Student: The target is an acetyltransferase (GNAT) family protein from Gammaproteobacteria, with this sequence: MSYIISQSSEKECRLLAELRVVAMQESLEALGRFDPVRARERFLSGFDAATTWTVKVEQELIGFYTYEPKIDHIWIGHLYIHPNYQSTGLGGKLLTELMLRAKQAGFPIRLGALKGSRSNEFYIKHGFKLTHEEEWDNYYEYKNC

The starting minibinder is: MEIELILLIFDDDEVIRLYITDGNIVIMVNGKVLIPLPIKLEKGESDEEIYKKVLEEVRKERRKEWRQ

This is the structural model for those sequences.
């Protein structure tokens, strides 16, 4: 099975918003915070195709992430995989690739994970370290220098 | 020199990267560059069309290695 990763287009914005809703539903429901209308609106308002990369299988959108260079770090604003493709190892492959890109650029990576989600253990397993917590999210950094 | 990633493909245990550098196409498979690059990107090609071309070139290179 081949996964194709490429930069997003502006026209894909609504499809990505729907994928995010599907990918986050279980975690947000567990916190009592699942609101798909609000989630779509917040995603659409912040969308930037230039930093967004899509993951497809046989032309079907199944995931996406953002890779956002900042002055002194790389920010990963999203990393979502459709529930039907979780547990395939794809998330680990994507994260490893992003870590390689950041290493080549000489920057640490920073990202956040919803409290109580499986993403927390996922990032810790890959060598990310907790930097701080906020009301709904934990924040992590990976230093490669 | 500016290198821009165009396409990333996970194909089983292989990671295939397609870059543009100063108008030239570079294909890298598991960190190893395939040279020369016989791929031409046409204006308006979909990601699927580009992906098929890339896989075709990777398979050709693998067949050459088999002759060794």
């Amino acid at each position: 099975m081949s996964y194709i990763i490429s930069q997003s287009s502006e026209k894909e914005c609504r499809l990505l918003a729907e994928l995010r809703v599907v990918a986050m539903q279980e975690s947000l429901e567990a916190l009592g915070r699942f609101d798909p209308v609000r989630a779509r609106e917040r995603f659409l308002s912040g969308f930037d195709a230039a930093t967004t990369w899509t993951v497809k299988v046989e032309q079907e959108l199944i995931g996406f992430y953002t890779y956002e260079p900042k002055i002194d770090h790389i920010w990963i604003g999203h990393l979502y995989i459709h529930p039907n493709y979780q547990s395939t190892g794809l998330g680990g492959k994507l994260l490893t690739e992003l870590m390689l890109r950041a290493k080549q650029a000489g920057f640490p990576i920073r990202l956040g994970a919803l409290k109580g989600s499986r993403s927390n253990e996922f990032y810790i397993k890959h060598g990310f370290k907790l930097t701080h917590e906020e009301e709904w999210d934990n924040y992590y950094e990976y230093k490669n220098c | 020199m500016e290198i821009e990633l165009i396409l990333l493909i996970f194909d089983d245990d292989e990671v295939i990267r397609l870059y543009i550098t100063d108008g030239n196409i570079v294909i890298m498979v598991n960190g190893k560059v395939l040279i020369p690059l016989p791929i031409k990107l046409e204006k308006g090609e979909s990601d699927e069309e580009i992906y098929k071309k890339v896989l075709e070139e990777v398979r050709k290179e693998r067949r050459k290695e088999w002759r060794q």

Tutor: All structures and binding effects here are computed, and would need experiments to confirm them.

Student: The first mutant is W66G. Binder Trp66, in the helix, has no steady target contact. What happens?

Tutor: Predicted affinity is about unchanged, so the start remains the running best. Gly66 makes no contact either. Two contacts elsewhere drop out, apparently at little cost.

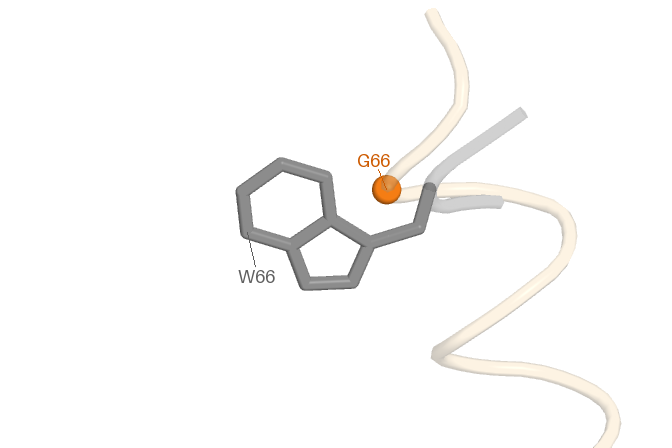
W66G, with no target residue close enough to draw; close-ups show old side chains in gray, new ones in orange and target residues in blue. Each close-up shows one of several predicted models, with close polar atoms joined by dashes; the description keeps to bonds found in a majority of the models.

Student: What about L7M? Leu7, on the binder's first strand, packs against target Ile4.

Tutor: The modelled interaction gets stronger, making this the running best. Met7 lies against the same isoleucine, where its longer, flexible side chain may fit more snugly.

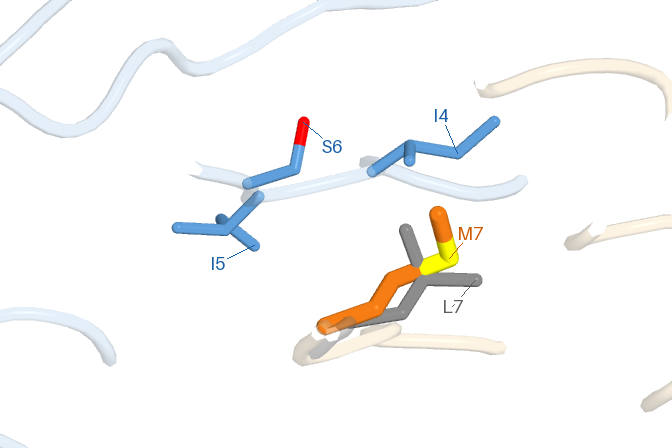
L7M beside target Ile4, Ile5 and Ser6.

Student: N30I changes a residue on the binder's third strand with no lasting target contact.

Tutor: It is superior by the score and is carried forward. Ile30 also stays off the target, but the binder's helix changes its contacts: Tyr51 gains packing with target Ser6, and Leu55 with target Ile4, while contacts made by binder Asp47 and Glu48 and a Tyr51 hydrogen bond disappear. The benefit is probably indirect.

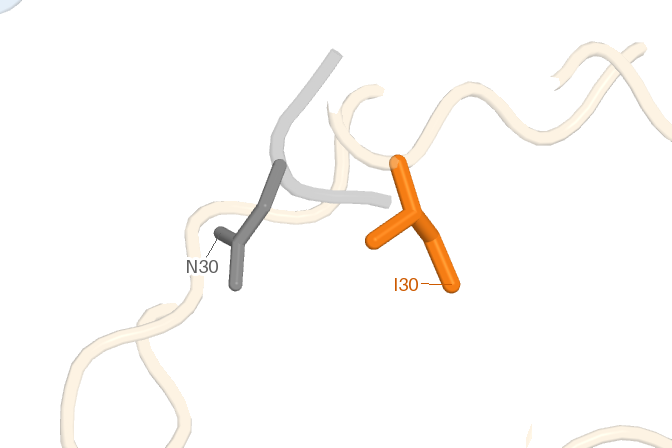
N30I, with the old binder laid onto the new pose and no target residue within range.

Student: Next come L8I, F10N and R17E together. Leu8 packs against target Ile5 and Glu97, and Phe10 against target Tyr3, Ile5, Leu90, Lys93 and Leu94. Arg17, on the second strand, forms a salt bridge with target Glu97.

Tutor: Predicted affinity is far lower. Positions 8 and 10 keep their backbone hydrogen bonds to target Ile5 and Tyr3, but Ile8 loses Glu97. Asn10 hydrogen-bonds to Tyr3 and Glu97 while giving up most of the ring's packing, and Glu17 loses the salt bridge. Lost burial and charge repulsion are both plausible, though the edits cannot be separated.

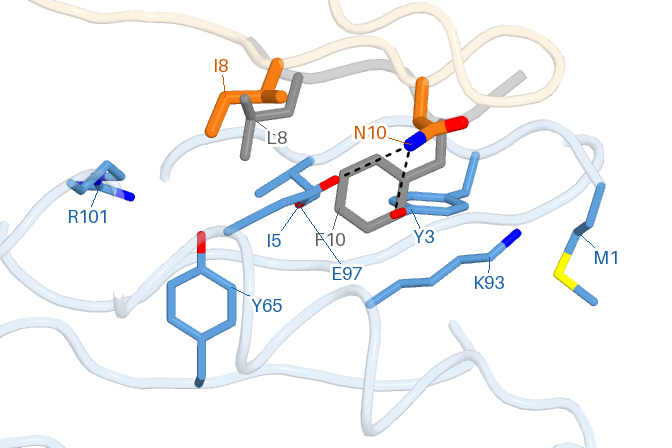
F10N and L8I, with target residues including Tyr3, Ile5, Lys93 and Glu97.

Student: And L8V, D11H and E61M? Leu8 touches target Ile5 and Glu97, Asp11 hydrogen-bonds to target Ser2, and Glu61, in the helix, holds no contact.

Tutor: The trio is expected to enhance affinity and becomes the running best. Val8 and His11 preserve their predecessors' contacts, and Met61 makes none. Binder Asp47 now bonds to target Ser6 and Lys56, and binder Glu48 meets target Gln59 again, although some other contacts go. Valine suits strands, which may help, but no single edit can take the credit.

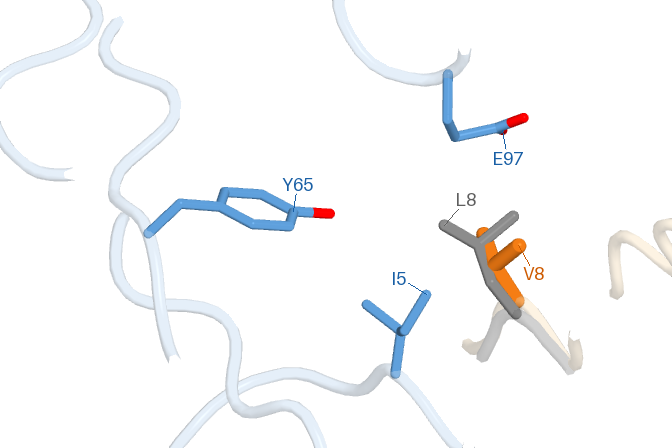
L8V beside target Ile5, Tyr65 and Glu97.

Student: How do I6M and M7F fare? Ile6 only grazes target Ile5, Ser6, Gln7 and Trp53, while Met7 rests on target Ile4.

Tutor: The modelled interaction gets much weaker. Met6 remains peripheral, and Phe7 touches both Ile4 and Ser6. Binder Asp47 loses its salt bridge, and binder Tyr51 its packing on target Ser2. The rigid ring might crowd the neighboring binder helix, but I6M could also be responsible.

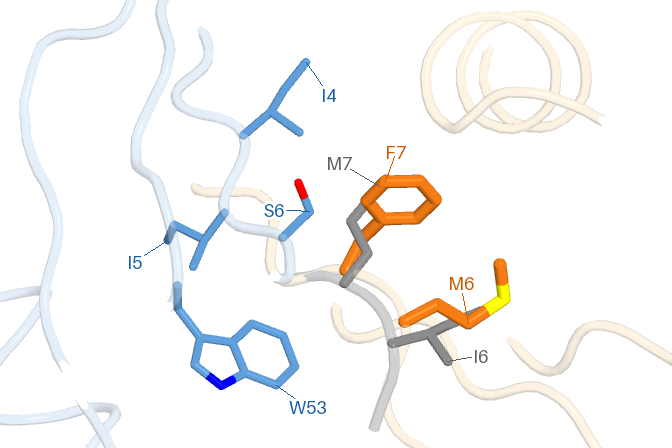
M7F and I6M near target Ile4, Ile5, Ser6 and Trp53.

Student: Consider P36V, L37I and Y51A. Pro36 and Leu37 have no steady target partners. Tyr51 hydrogen-bonds to target Ser2 and packs against Ser2 and Ile4.

Tutor: The score is about level, and the running best stands. Val36 and Ile37 gain no partners, and Ala51 retains only Ile4. The tyrosine's ring and hydroxyl seem dispensable.

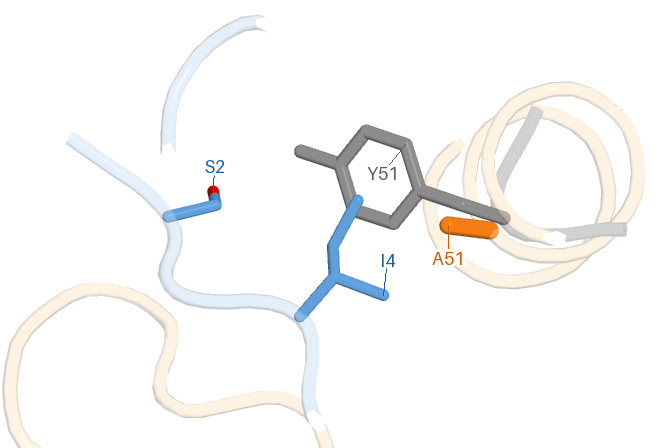
Y51A beside target Ser2 and Ile4.

Student: What of L55I? In the running best, this helix leucine has no stable target contact.

Tutor: Predicted affinity hardly moves. Ile55 has none either, so this similar side chain probably leaves the interface undisturbed.

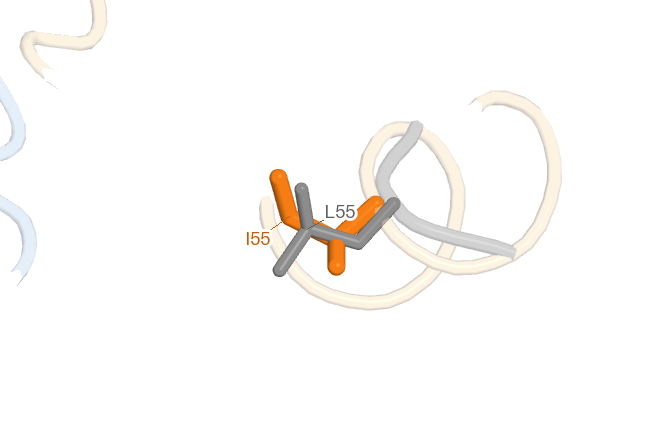
L55I, with no target residue close enough to draw.

Student: L5A changes a first-strand leucine that lies against target Trp53 and Arg101.

Tutor: That is expected to reduce affinity sharply. Ala5 only brushes Trp53 and loses Arg101. A methyl group is probably too small to cover the tryptophan ring and the arginine's hydrocarbon stem.

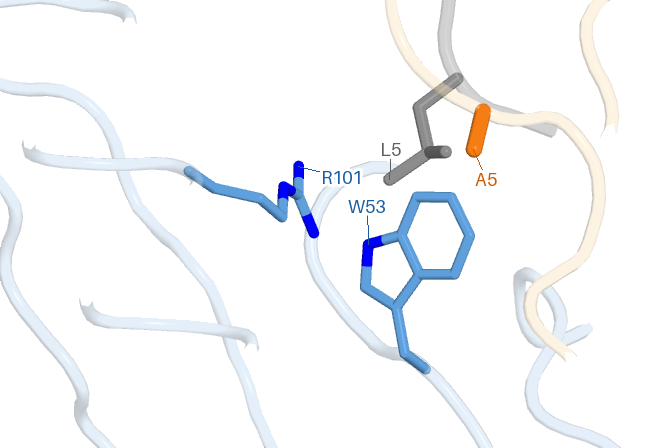
L5A beside target Trp53 and Arg101.

Student: Now R17H, P36V and Q68N. Arg17 packs and forms a salt bridge with target Glu97, while the other two have no regular target contacts.

Tutor: The modelled interaction is about as strong, so the edits are not kept. His17 packs against Glu97 and hydrogen-bonds to it, and binder Phe10 now touches it too. Val36 and Asn68 add no contacts. A hydrogen-bonding partner may serve this glutamate as well as a full positive charge.

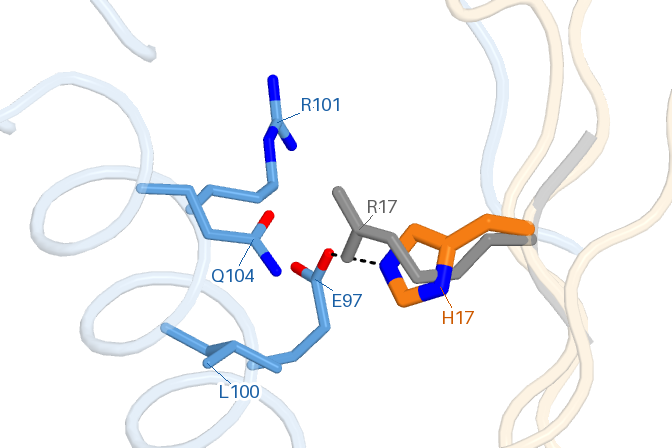
R17H near target Glu97, Leu100, Arg101 and Gln104.

Student: What does F10E do alone? The ring sits among target Tyr3, Ile5, Leu90, Lys93 and Leu94.

Tutor: It is far inferior by the score. Glu10 keeps its backbone bond and packing with Tyr3 and gains a salt bridge to Lys93, but loses Ile5 and both leucines. Binder His11 also loses its bond to target Ser2. A charge pair seems a poor substitute for filling this hydrophobic patch.

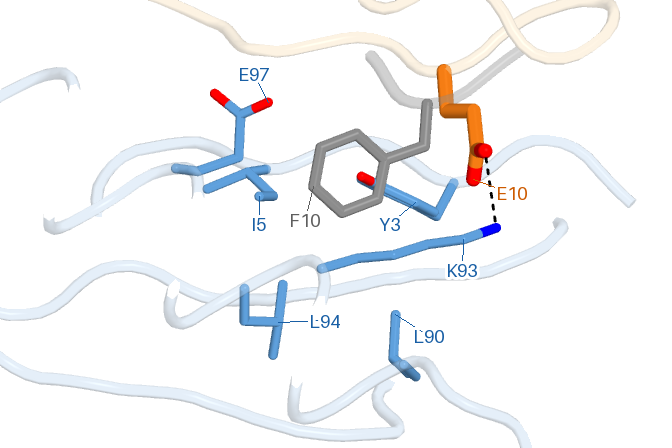
F10E among target Tyr3, Ile5, Leu90, Lys93, Leu94 and Glu97.

Student: Suppose F10E comes with I9L and Y19I. Phe10 occupies that patch, Ile9 skims target Ser2 and Tyr3, and Tyr19 lightly touches target Gln104.

Tutor: Predicted affinity falls steeply, and the binder cannot be placed reliably, so new contacts are unknown. F10E was costly alone and may explain much of this.

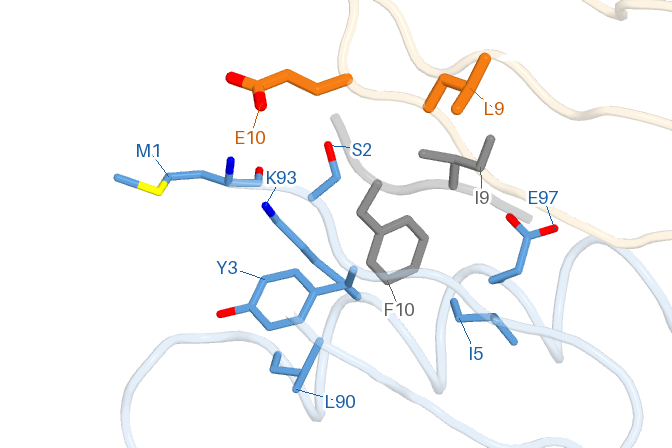
F10E and I9L laid onto the earlier pose, near target residues including Ser2, Tyr3, Ile5 and Lys93.

Student: How about L5I with Y51H? Leu5 covers target Trp53 and Arg101, and Tyr51 contacts target Ser2 and Ile4.

Tutor: No real change in affinity is expected, and the running best stays. Both replacements keep those contacts, including the hydrogen bond to Ser2. Isoleucine apparently supplies the bulk that alanine lacked at position 5.

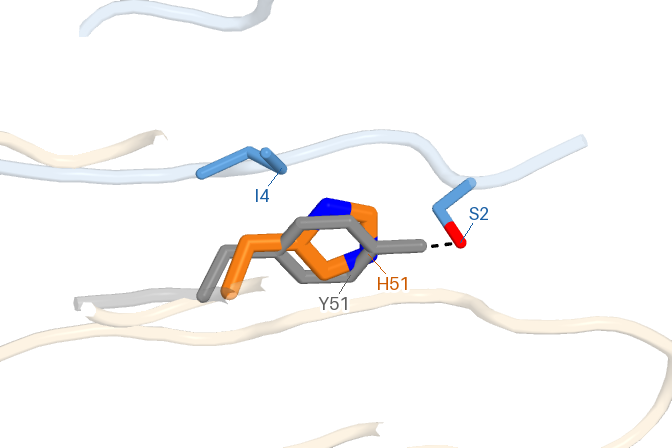
Y51H beside target Ser2 and Ile4.

Student: And L5W with I9H? Again, Leu5 meets target Trp53 and Arg101, while Ile9 just grazes target Ser2 and Tyr3.

Tutor: This mutant is greatly inferior by the score, and its placement is too uncertain to read contacts from. Tryptophan may be too large here, or histidine may unsettle the strand.

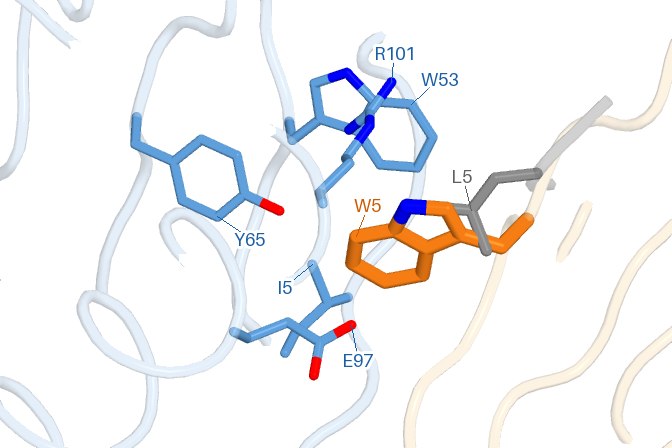
L5W laid onto the earlier pose, near target residues including Trp53 and Arg101.

Student: V8Q replaces the valine that pairs its backbone with target Ile5 and packs against Ile5 and Glu97.

Tutor: The modelled interaction becomes far weaker. Gln8 keeps its Ile5 contacts and adds a hydrogen bond to target Tyr65, but both it and binder Arg17 lose their packing against Glu97. Partly burying a polar amide may cost more than the new bond returns.

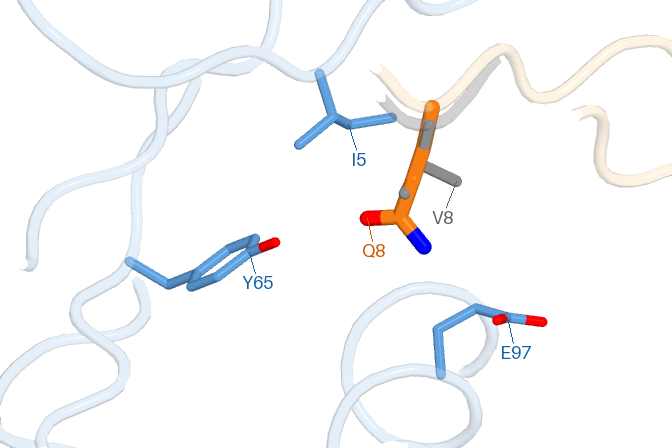
V8Q beside target Ile5, Tyr65 and Glu97.

Student: What about V33R with Y51A? Val33, on the fourth strand, has no steady target contact, and Tyr51 meets target Ser2 and Ile4.

Tutor: Predicted affinity is higher, giving a new running best. Arg33 forms no stable contact, Ala51 touches only Ile4, and the salt bridge from binder Asp47 to target Lys56 is lost. These contacts don't explain the gain. Y51A appeared earlier in a neutral mutant, but with different companions, so neither edit is isolated.

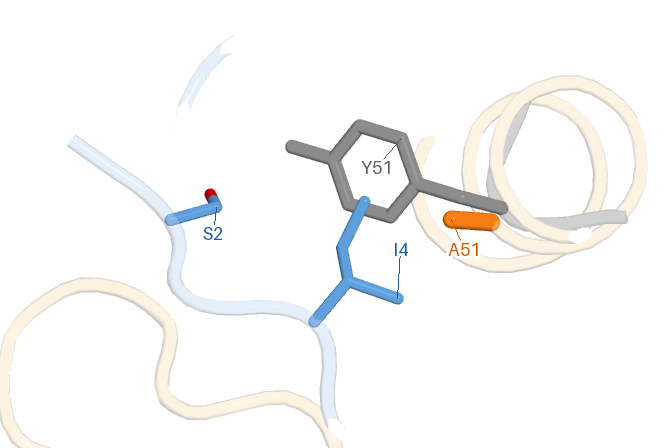
Y51A next to target Ser2 and Ile4.

Student: Take D12G, Y19E and K60E. Asp12, in a loop, brushes target Met1 and Lys93, Tyr19 grazes target Gln104, and Lys60 has no target partner.

Tutor: Together they are expected to reduce affinity. Gly12 makes a backbone hydrogen bond to Lys93 and binder Arg17 gains one to Gln104, while neither new glutamate holds a contact. Added negative charge or a looser loop might contribute, but the cause is unclear.

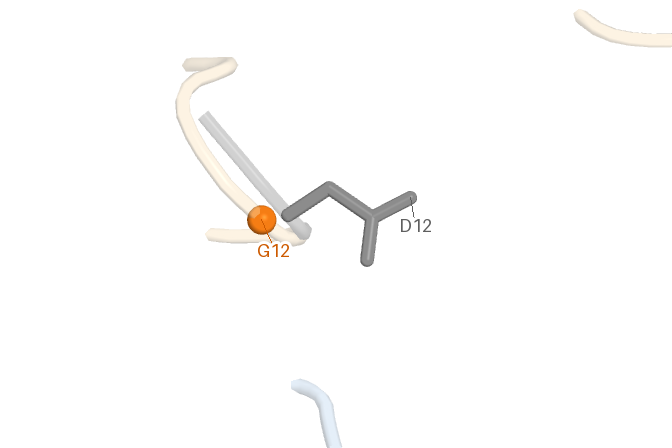
D12G, with no target residue close enough to draw.

Student: K52E reverses the charge of a helix residue that has no lasting target contact.

Tutor: The score is essentially the same, so it is not kept. Glu52 also stays off the target, which is probably why its charge matters little.

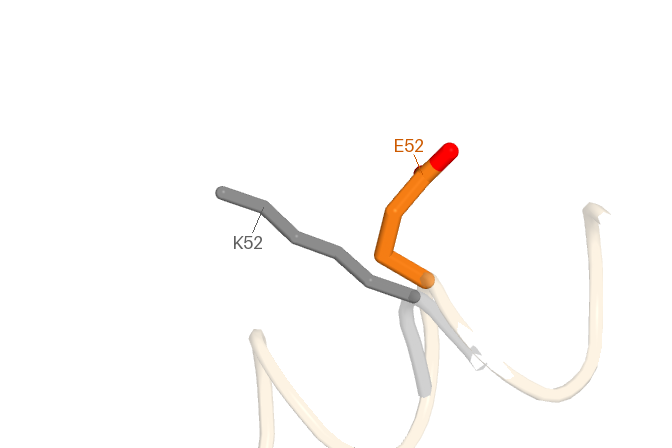
K52E, with no target residue within range.

Student: And E2L? Glu2, at the start of the first strand, has no steady target contact.

Tutor: The modelled interaction gets weaker. Leu2 has none either, so the contacts offer no explanation.

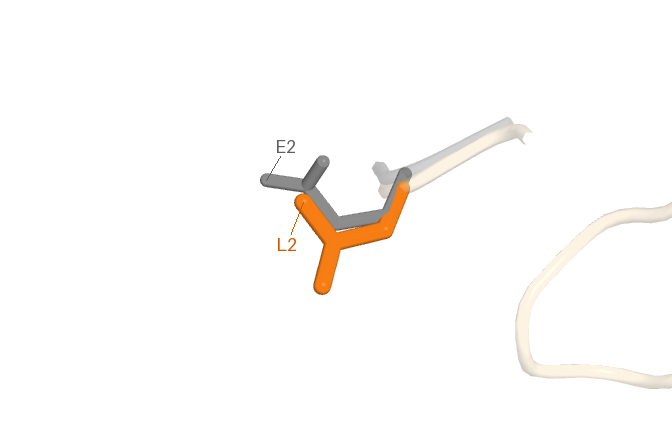
E2L, with no target residue near enough to show.

Student: Which design is best overall?

Tutor: The one carrying L7M, L8V, D11H, N30I, V33R, Y51A and E61M. It is far superior to the start by the score, and its interface is predicted with confidence: MEIELIMVIFHDDEVIRLYITDGNIVIMVIGKRLIPLPIKLEKGESDEEIAKKVLEEVRKMRRKEWRQ

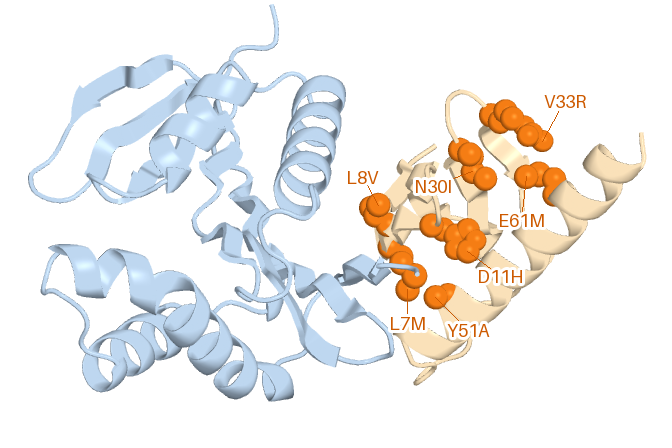
The final complex, with the target in pale blue, the binder in pale orange and side chains that differ from the start as orange spheres.

Student: So what does this target want from a binder?

Tutor: The predictions favor a strand that pairs with the target's first strand, through backbone bonds from binder positions 8 and 10 to target Ile5 and Tyr3. Its side chains should be largely hydrophobic: phenylalanine at 10 for the patch around target Leu90 and Leu94, valine or leucine at 8, methionine at 7 against target Ile4, and leucine or isoleucine at 5 against target Trp53 and Arg101.

Around that core, they favor arginine or histidine at 17 for target Glu97, and accept histidine or aspartate at 11 for target Ser2. The binder's helix adds contacts from Asp47 and Glu48 to target Ser6 and Gln59, and position 51 can be small.

They argue against shrinking position 5 to alanine or putting polar side chains at 8 or 10, even when a new hydrogen bond or salt bridge forms. Large rings at 5 or 7 and an acid at 17 are also suspect, though each appears only alongside other edits.